The site on this target, a tetratricopeptide TPR_2 repeat protein from Pseudanabaena sp. ABRG5-3, posed a problem of mixed chemistry. Its helices place aromatic and aliphatic side chains beside amides and charged groups, so a binder has to cover greasy surface without stranding polar atoms away from water.

The target sequence: MYFYLNPQPSYALPQQSPTLISSLDAAALYARGVQKQRKGDFKGAIADYTASIRLNPKNADAYFNRGFVNRIRELGGNL

The starting binder, a 124-residue nanobody: DVQLVESGGGLVHPGGSLRLSCAASGRYTNFLLMGWFRQAPGKDREFVAAIRPIDGSTYYADSVQGRFTISRDNDKNSVYLQMNSLKPEDTAVYYCAASNVLTGYRRPSDYDYWGRGTQVTVSS

Folding the sequences together gives this model.
Amino acid sequence: MYFYLNPQPSYALPQQSPTLISSLDAAALYARGVQKQRKGDFKGAIADYTASIRLNPKNADAYFNRGFVNRIRELGGNL
Amino acid sequence: DVQLVESGGGLVHPGGSLRLSCAASGRYTNFLLMGWFRQAPGKDREFVAAIRPIDGSTYYADSVQGRFTISRDNDKNSVYLQMNSLKPEDTAVYYCAASNVLTGYRRPSDYDYWGRGTQVTVSS
């Protein structure tokens, strides 16, 4: 079962979420990217940082962390 | 494979100065965050100072603001802590720390790499 119990079925309508909701999603993605980076899941970290940046482009740390992970992959992890 | 080595600790009278150095070696030493922590006997490791090499931003604990200065060389493999107007309360083992992930700068958990420490003793 892959749906959420809400008063309104969000699957039927495009969600034009307020900035606060988007910022919360961005923060969660950022935190997950950090966890993935520390576990060595660099592809997953880049994906999460990129998604976080799309939702909150003002988080400079997400750009710096993603940049660092990209550099590691270029120098030691060319797969 | 990252190694941080502190040097420059020692004995000094109150009001004196010391300059700590931290040399980084290893494959990926272009860190996003470098800093200094200290630990007195029986106390938790506490934040002293941090620097973000990419933009040069510096941060200090309130207890050292105005007396200590963190800096780094252009080679970006070394960080320094200039400690002026030293007090007996500054007596501690000082640790160099670094991170390749930005999560904050004040907590030991914000840093992934640690040196072995260098003793600073300020005797009255």
């Amino acid at each position: 079962m892959y749906f959420y119990l809400n008063p309104q079925p969000s699957y039927a309508l495009p969600q034009q979420s307020p900035t606060l909701i988007s910022s919360l999603d961005a923060a969660a993605l950022y935190a997950r990217g950090v966890q993935k980076q520390r576990k060595g899941d660099f592809k997953g970290a880049i994906a999460d940082y990129t998604a976080s940046i799309r939702l909150n482009p003002k988080n400079a740390d997400a750009y710096f962390n993603r940049g660092f992970v990209n550099r590691i992959r270029e120098l030691g992890g060319n797969l | 494979d990252v190694q941080l080595v502190e040097s420059g600790g020692g004995l000094v009278h109150p009001g004196g100065s010391l300059r700590l150095s931290c040399a980084a070696s290893g494959r990926y030493t272009n860190f996003l965050l470098m800093g200094w922590f200290r630990q007195a006997p029986g106390k938790d490791r506490e934040f002293v100072a941090a620097i973000r090499p990419i933009d040069g931003s510096t941060y200090y604990a309130d207890s050292v603001q105005g007396r200590f200065t963190i800096s780094r060389d252009n080679d970006k493999n070394s960080v320094y802590l200039q400690m002026n107007s030293l007090k007996p309360e500054d007596t501690a083992v000082y640790y160099c720390a670094a991170s390749n992930v930005l999560t904050g700068y004040r907590r030991p958990s914000d840093y992934d790499y640690w040196g072995r420490g260098t003793q600073v003793t300020v005797s009255s």

All structures and binding effects described here were predicted by computation, and none was measured. Residues are numbered sequentially along each chain, not by an antibody convention. Each candidate was made from the current lead, initially the starting design, and compared with it.

## Candidate 1: Leu32 to Tyr

Binder Leu32, in CDR1, had no assignable contacts, because the starting design could not be placed reliably on the target. With Tyr there, predicted affinity decreased. The variant had no dependable pose either, so the cost of the larger ring went unexplained.

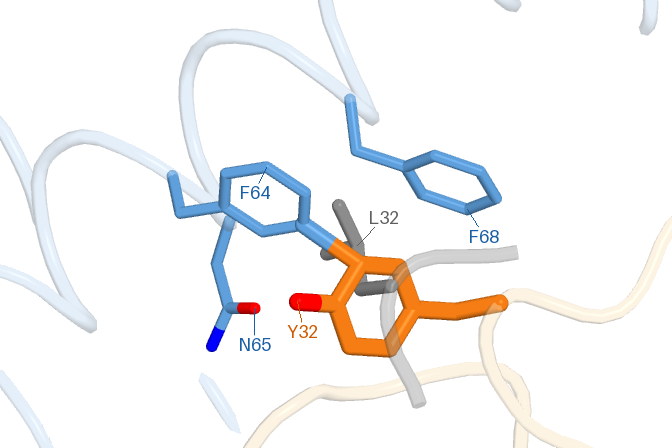
Binder Leu32 (gray) to Tyr (orange), with target Phe64, Asn65 and Phe68 in blue. Throughout, dashed lines are the polar contacts of just the one model drawn; only those that persist from model to model count as bonds in the text.

## Candidate 2: Leu102 to His

In the binder's CDR3, Leu102, its partners likewise unknown, became His. The mutation was a computed loss for binding. No clear pose emerged to show why a polar ring served less well than an aliphatic branch.

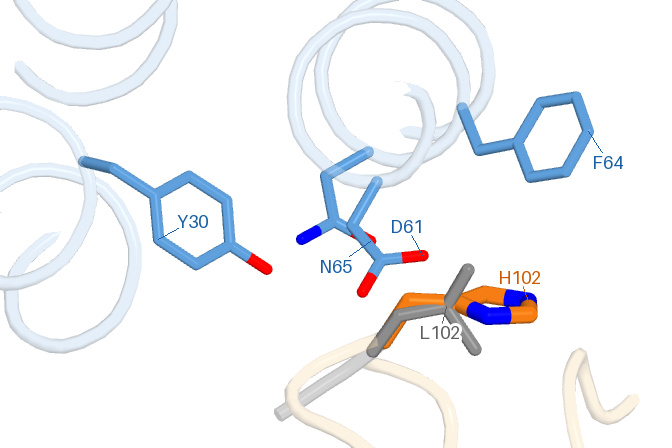
Leu102 to His, with target Tyr30, Asp61, Phe64 and Asn65.

## Candidate 3: Ile54 to Met

Binder Ile54, in CDR2 and without defined contacts, was exchanged for the more flexible Met. The complex was expected to form about as readily as before. Its geometry remained uncertain, and Ile stayed.

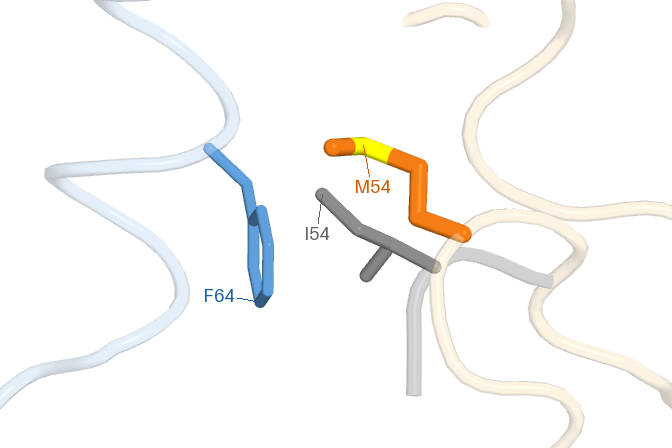
Ile54 to Met, with target Phe64.

## Candidate 4: Leu102 to Asp

Leu102 to Asp put a negative charge on the binder's still unplaced CDR3. This left the modelled hold on the target looser. Lost hydrophobic surface may have mattered, but there were no trustworthy contacts to check.

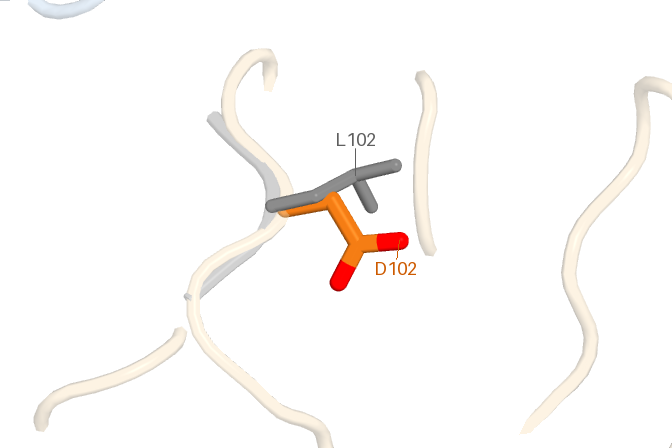
Leu102 to Asp, with the old binder laid onto the new pose and no target residue near enough to draw.

## Candidate 5: Leu102 to Phe

Leu102 to Phe kept the same binder position hydrophobic while enlarging it. The predicted outcome against the current lead was a loss. The pose stayed unresolved, though the result hinted that greasiness alone was insufficient.

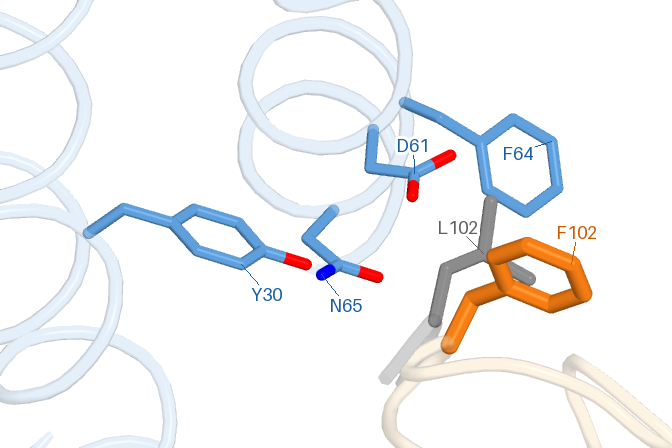
Leu102 to Phe, with target Tyr30, Asp61, Phe64 and Asn65.

## Candidate 6: Ser99 to Glu

Binder Ser99, a CDR3 residue with no established partner, became the longer, acidic Glu. By the model's reckoning, this was a weaker binder than the current lead. Without a credible complex, no structural cause could be assigned.

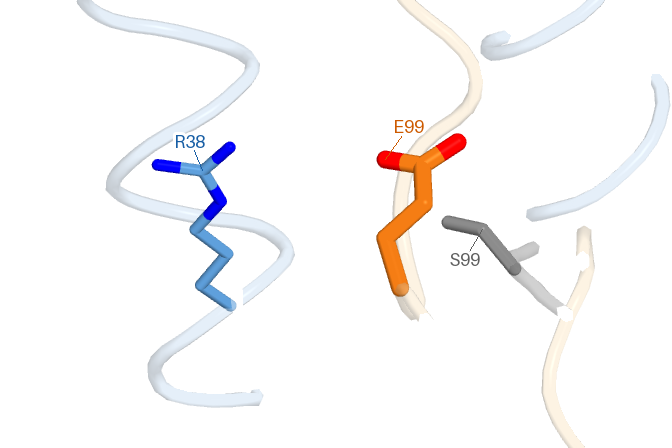
Ser99 to Glu, with target Arg38.

## Candidate 7: Val101 to Gly

Val101 to Gly removed a binder CDR3 side chain whose contacts were undetermined. Computed affinity fell. Gly both sheds packing surface and loosens a loop, and the uncertain pose could not distinguish those effects.

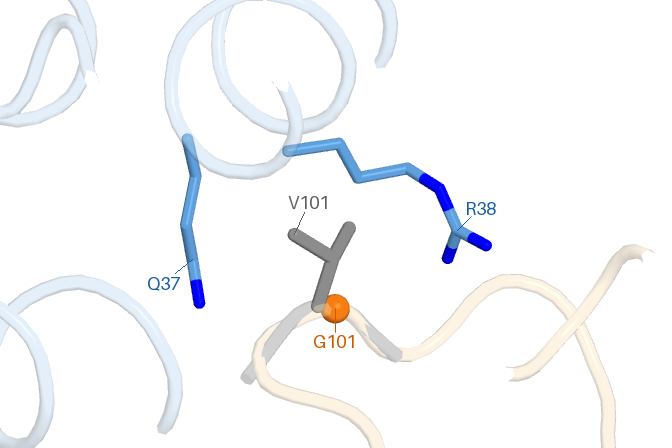
Val101 to Gly, with the old binder laid onto the new pose beside target Gln37 and Arg38.

## Candidate 8: Asn100 to Phe

Binder Asn100, also in CDR3 and without known partners, became Phe. This was a predicted gain for binding, and the candidate became the current lead.

The complex now had a defined pose, in which Phe100 made a backbone hydrogen bond to target Gln37 and lay against target Phe68 and Leu79. The ring plausibly anchored the loop on nonpolar surface that a small amide would cover poorly.

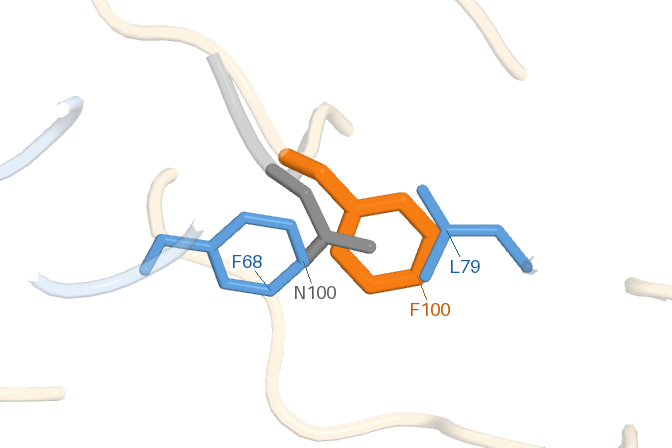
Asn100 to Phe, with target Phe68 and Leu79.

## Candidate 9: Ile54 to Ser

Binder Ile54, now seen resting on target Phe64, was changed to Ser. The complex was predicted to form about as readily, and Ile was kept. Ser still touched Phe64. Together with the Met result, this suggested a contact with little preference for size or polarity.

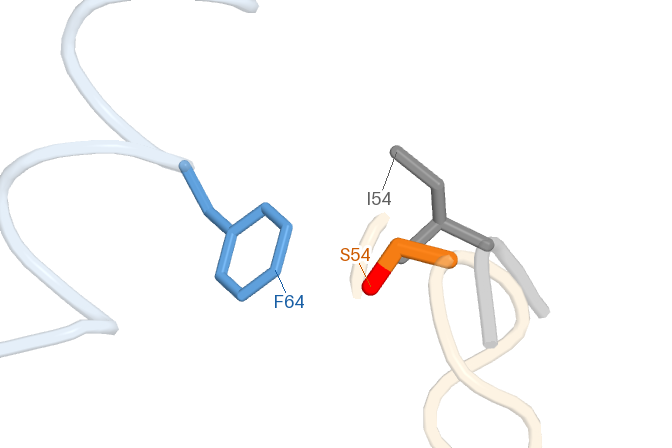
Ile54 to Ser, with target Phe64.

## Candidate 10: Thr103 to Tyr

Binder Thr103, in CDR3, touched only target Val34 before its mutation to Tyr. The change left the modelled hold far tighter and was carried forward.

Tyr103 spread across target Tyr30, Ala31 and Val34. Elsewhere, target Arg38 gained packing from binder Val101 and a backbone hydrogen bond with binder Asp110. The ring probably covered a hydrophobic patch that Thr was too short to span, and may have helped seat the rest of the loop.

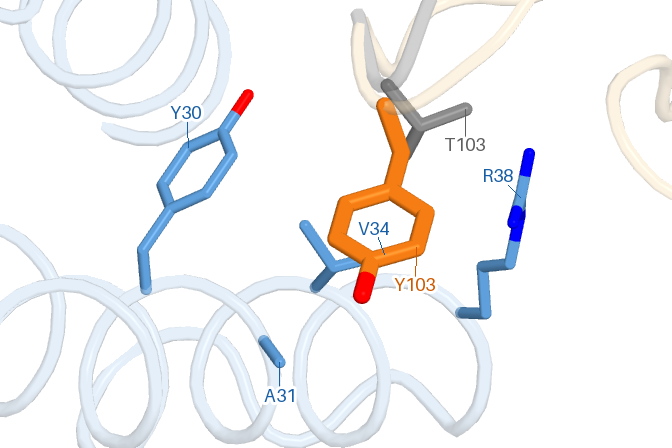
Thr103 to Tyr, with target Tyr30, Ala31, Val34 and Arg38.

## Candidate 11: Val101 to Asp

Binder Val101, nestled against target Val34, Gln37 and Arg38, became Asp. The computed outcome was a large loss, and the pose was no longer reliable. Although Arg38 offered a possible charge partner, the position apparently needed nonpolar packing, which neither Asp nor the earlier Gly could supply.

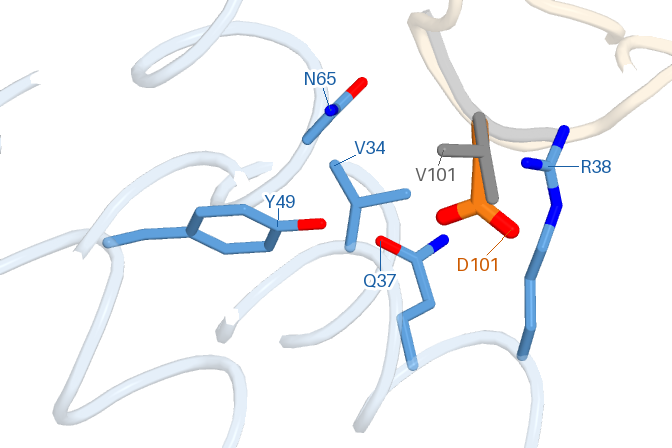
Val101 to Asp, laid onto the earlier design's pose, with target Val34, Gln37, Arg38, Tyr49 and Asn65.

## Candidate 12: Leu102 to Phe

Leu102 to Phe was tried again, now with the binder's Leu making backbone hydrogen bonds to target Tyr30 and Asn65 and contacting target Asp61 and Phe64. The model judged the variant a far weaker binder and could not place it with confidence. A bulky, rigid ring may have displaced the loop from its hydrogen-bonding position.

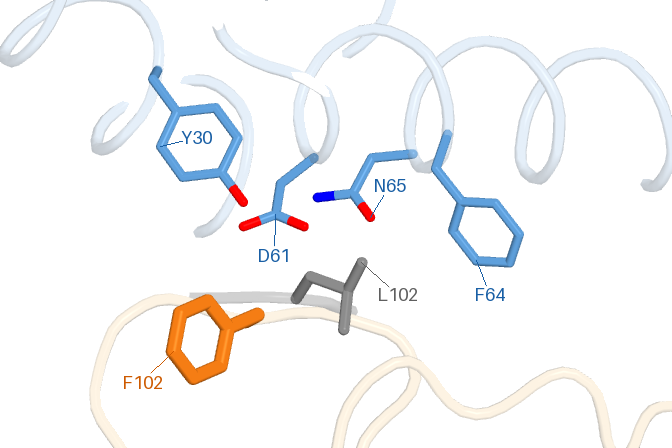
Leu102 to Phe, among target Tyr30, Asp61, Phe64 and Asn65.

## Candidate 13: Tyr28 to Phe

Binder Tyr28, in CDR1, lay against target Phe68, Ile72 and Leu75. On mutation to Phe, predicted affinity was roughly maintained, and the current lead stood. Phe28 kept Ile72 and Leu75 but traded Phe68 for target Leu79, so the hydroxyl seemed dispensable and the packing adaptable.

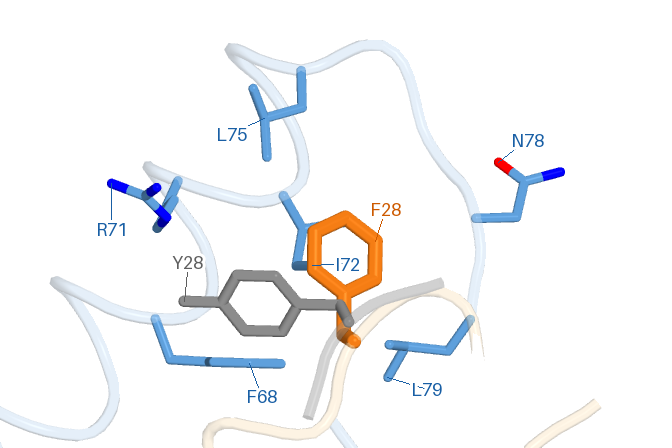
Tyr28 to Phe, with target Phe68, Arg71, Ile72, Leu75, Asn78 and Leu79.

## Candidate 14: Tyr28 to Glu

The same binder Tyr28, on target Phe68, Ile72 and Leu75, next became Glu. This was a computed gain for binding, and the variant took over as the current lead.

Glu28 still touched Phe68 and Ile72 but lost Leu75, so the contacts did not explain the improvement. Attraction to nearby target Arg71 was conceivable, although no salt bridge was seen.

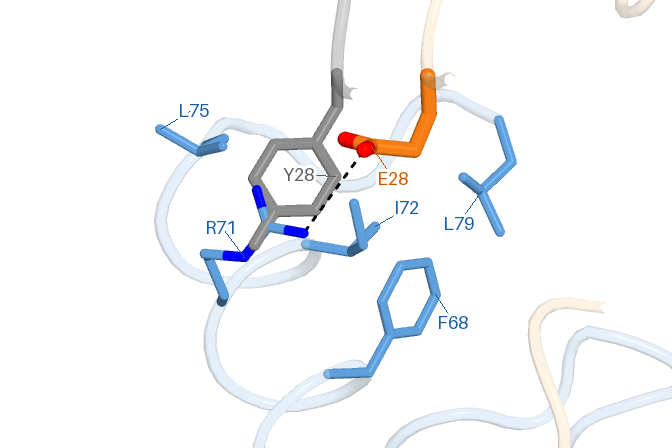
Tyr28 to Glu, with target Phe68, Arg71, Ile72, Leu75 and Leu79.

## Candidate 15: Tyr103 to Phe

Tyr103 to Phe took the hydroxyl off the binder ring covering target Tyr30, Ala31 and Val34. The complex was expected to form about as readily, and Tyr was retained. Phe reached the same residues, suggesting that the ring accounted for the earlier advantage over Thr.

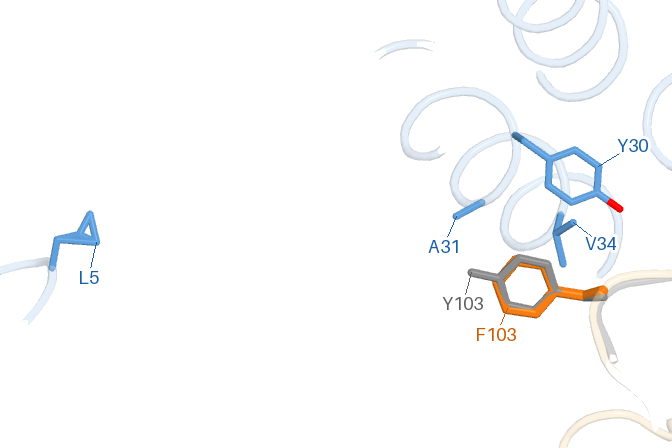
Tyr103 to Phe, with target Leu5, Tyr30, Ala31 and Val34.

## Candidate 16: Leu102 to Lys

Binder Leu102, still against target Asp61 and Phe64 with backbone hydrogen bonds to Tyr30 and Asn65, became Lys. The predicted hold was far looser, and the binder lost its defined placement. Any attraction to Asp61 evidently failed to compensate. With His, Asp and Phe also disfavored, the site seemed to select for both the shape and the nonpolar character of Leu.

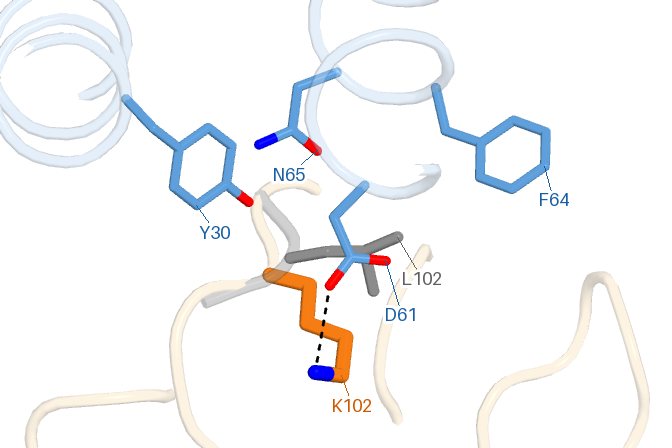
Leu102 to Lys, with target Tyr30, Asp61, Phe64 and Asn65.

## Candidate 17: Pro108 to Ala

Binder Pro108, a CDR3 residue with no persistent target contact, was changed to Ala. The predicted outcome was a wash, and Pro remained. Ala made no lasting contact either, and the loop apparently did not depend on proline's rigidity here.

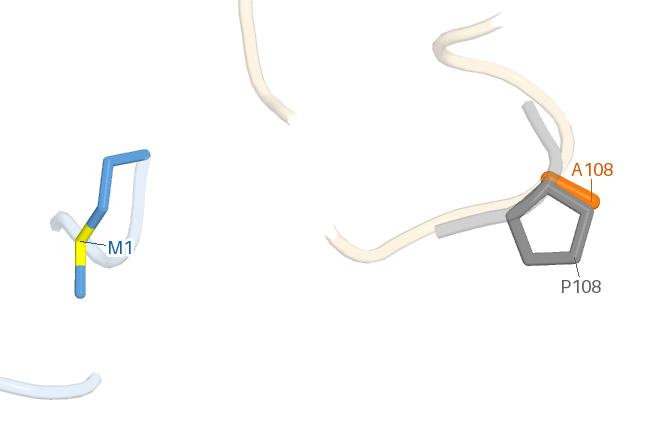
Pro108 to Ala, with target Met1.

## Candidate 18: Leu32 to Lys

Binder Leu32, which leaned on target Phe68, became Lys. By the model's estimate, this was a far weaker binder than the current lead, with no dependable pose. Burying a charge against Phe68 was probably costly, and the earlier Tyr result suggested that a larger, hydroxyl-bearing ring fitted poorly too.

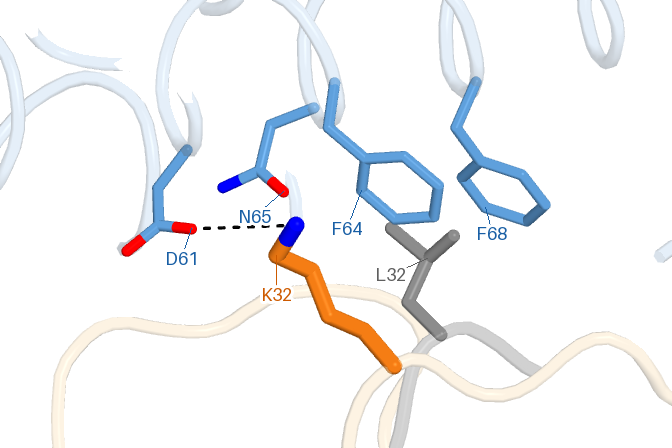
Leu32 to Lys, with target Asp61, Phe64, Asn65 and Phe68.

## The final design

The best design overall was candidate 14, carrying Tyr28 to Glu, Asn100 to Phe and Thr103 to Tyr. It was predicted to bind far better than the start, with moderate confidence in the modelled interface.

Its sequence: DVQLVESGGGLVHPGGSLRLSCAASGRETNFLLMGWFRQAPGKDREFVAAIRPIDGSTYYADSVQGRFTISRDNDKNSVYLQMNSLKPEDTAVYYCAASFVLYGYRRPSDYDYWGRGTQVTVSS

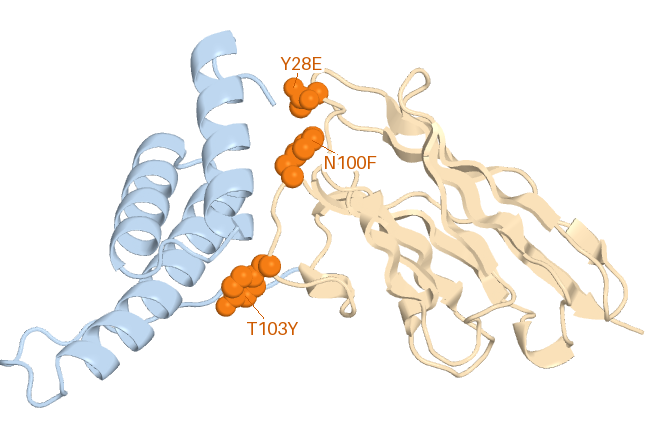
The final complex, with the target pale blue, the binder pale orange, and binder side chains Glu28, Phe100 and Tyr103 as orange spheres.

## What this target wants

The predictions favored an interface built on binder residues 100 to 103. Position 100 did better with Phe, set against target Phe68, and position 103 with an aromatic ring, Tyr or Phe, over target Tyr30, Ala31 and Val34. Between them, branched aliphatic side chains were preferred: Val101 against target Val34, Gln37 and Arg38, and Leu102 against target Asp61 and Phe64. Backbone hydrogen bonds tied this stretch to target Tyr30, Gln37 and Asn65, while binder Leu32 added nonpolar cover for Phe68.

Around that core, the model placed salt bridges from binder Arg52 to target Asp61 and from binder Asp112 to target Arg38, which also had a backbone hydrogen bond with binder Asp110. None of these binder residues was tested by mutation. Binder position 28 favored Glu over Tyr for uncertain reasons, whereas positions 54 and 108 tolerated the changes tried.

The predictions argued against Lys at binder positions 32 and 102 and Asp at 101 and 102, even where an opposite charge lay close by, and against Phe at 102. On the less certain evidence of the unplaced starting design, they also disfavored Tyr at 32, Glu at 99, Gly at 101 and His at 102.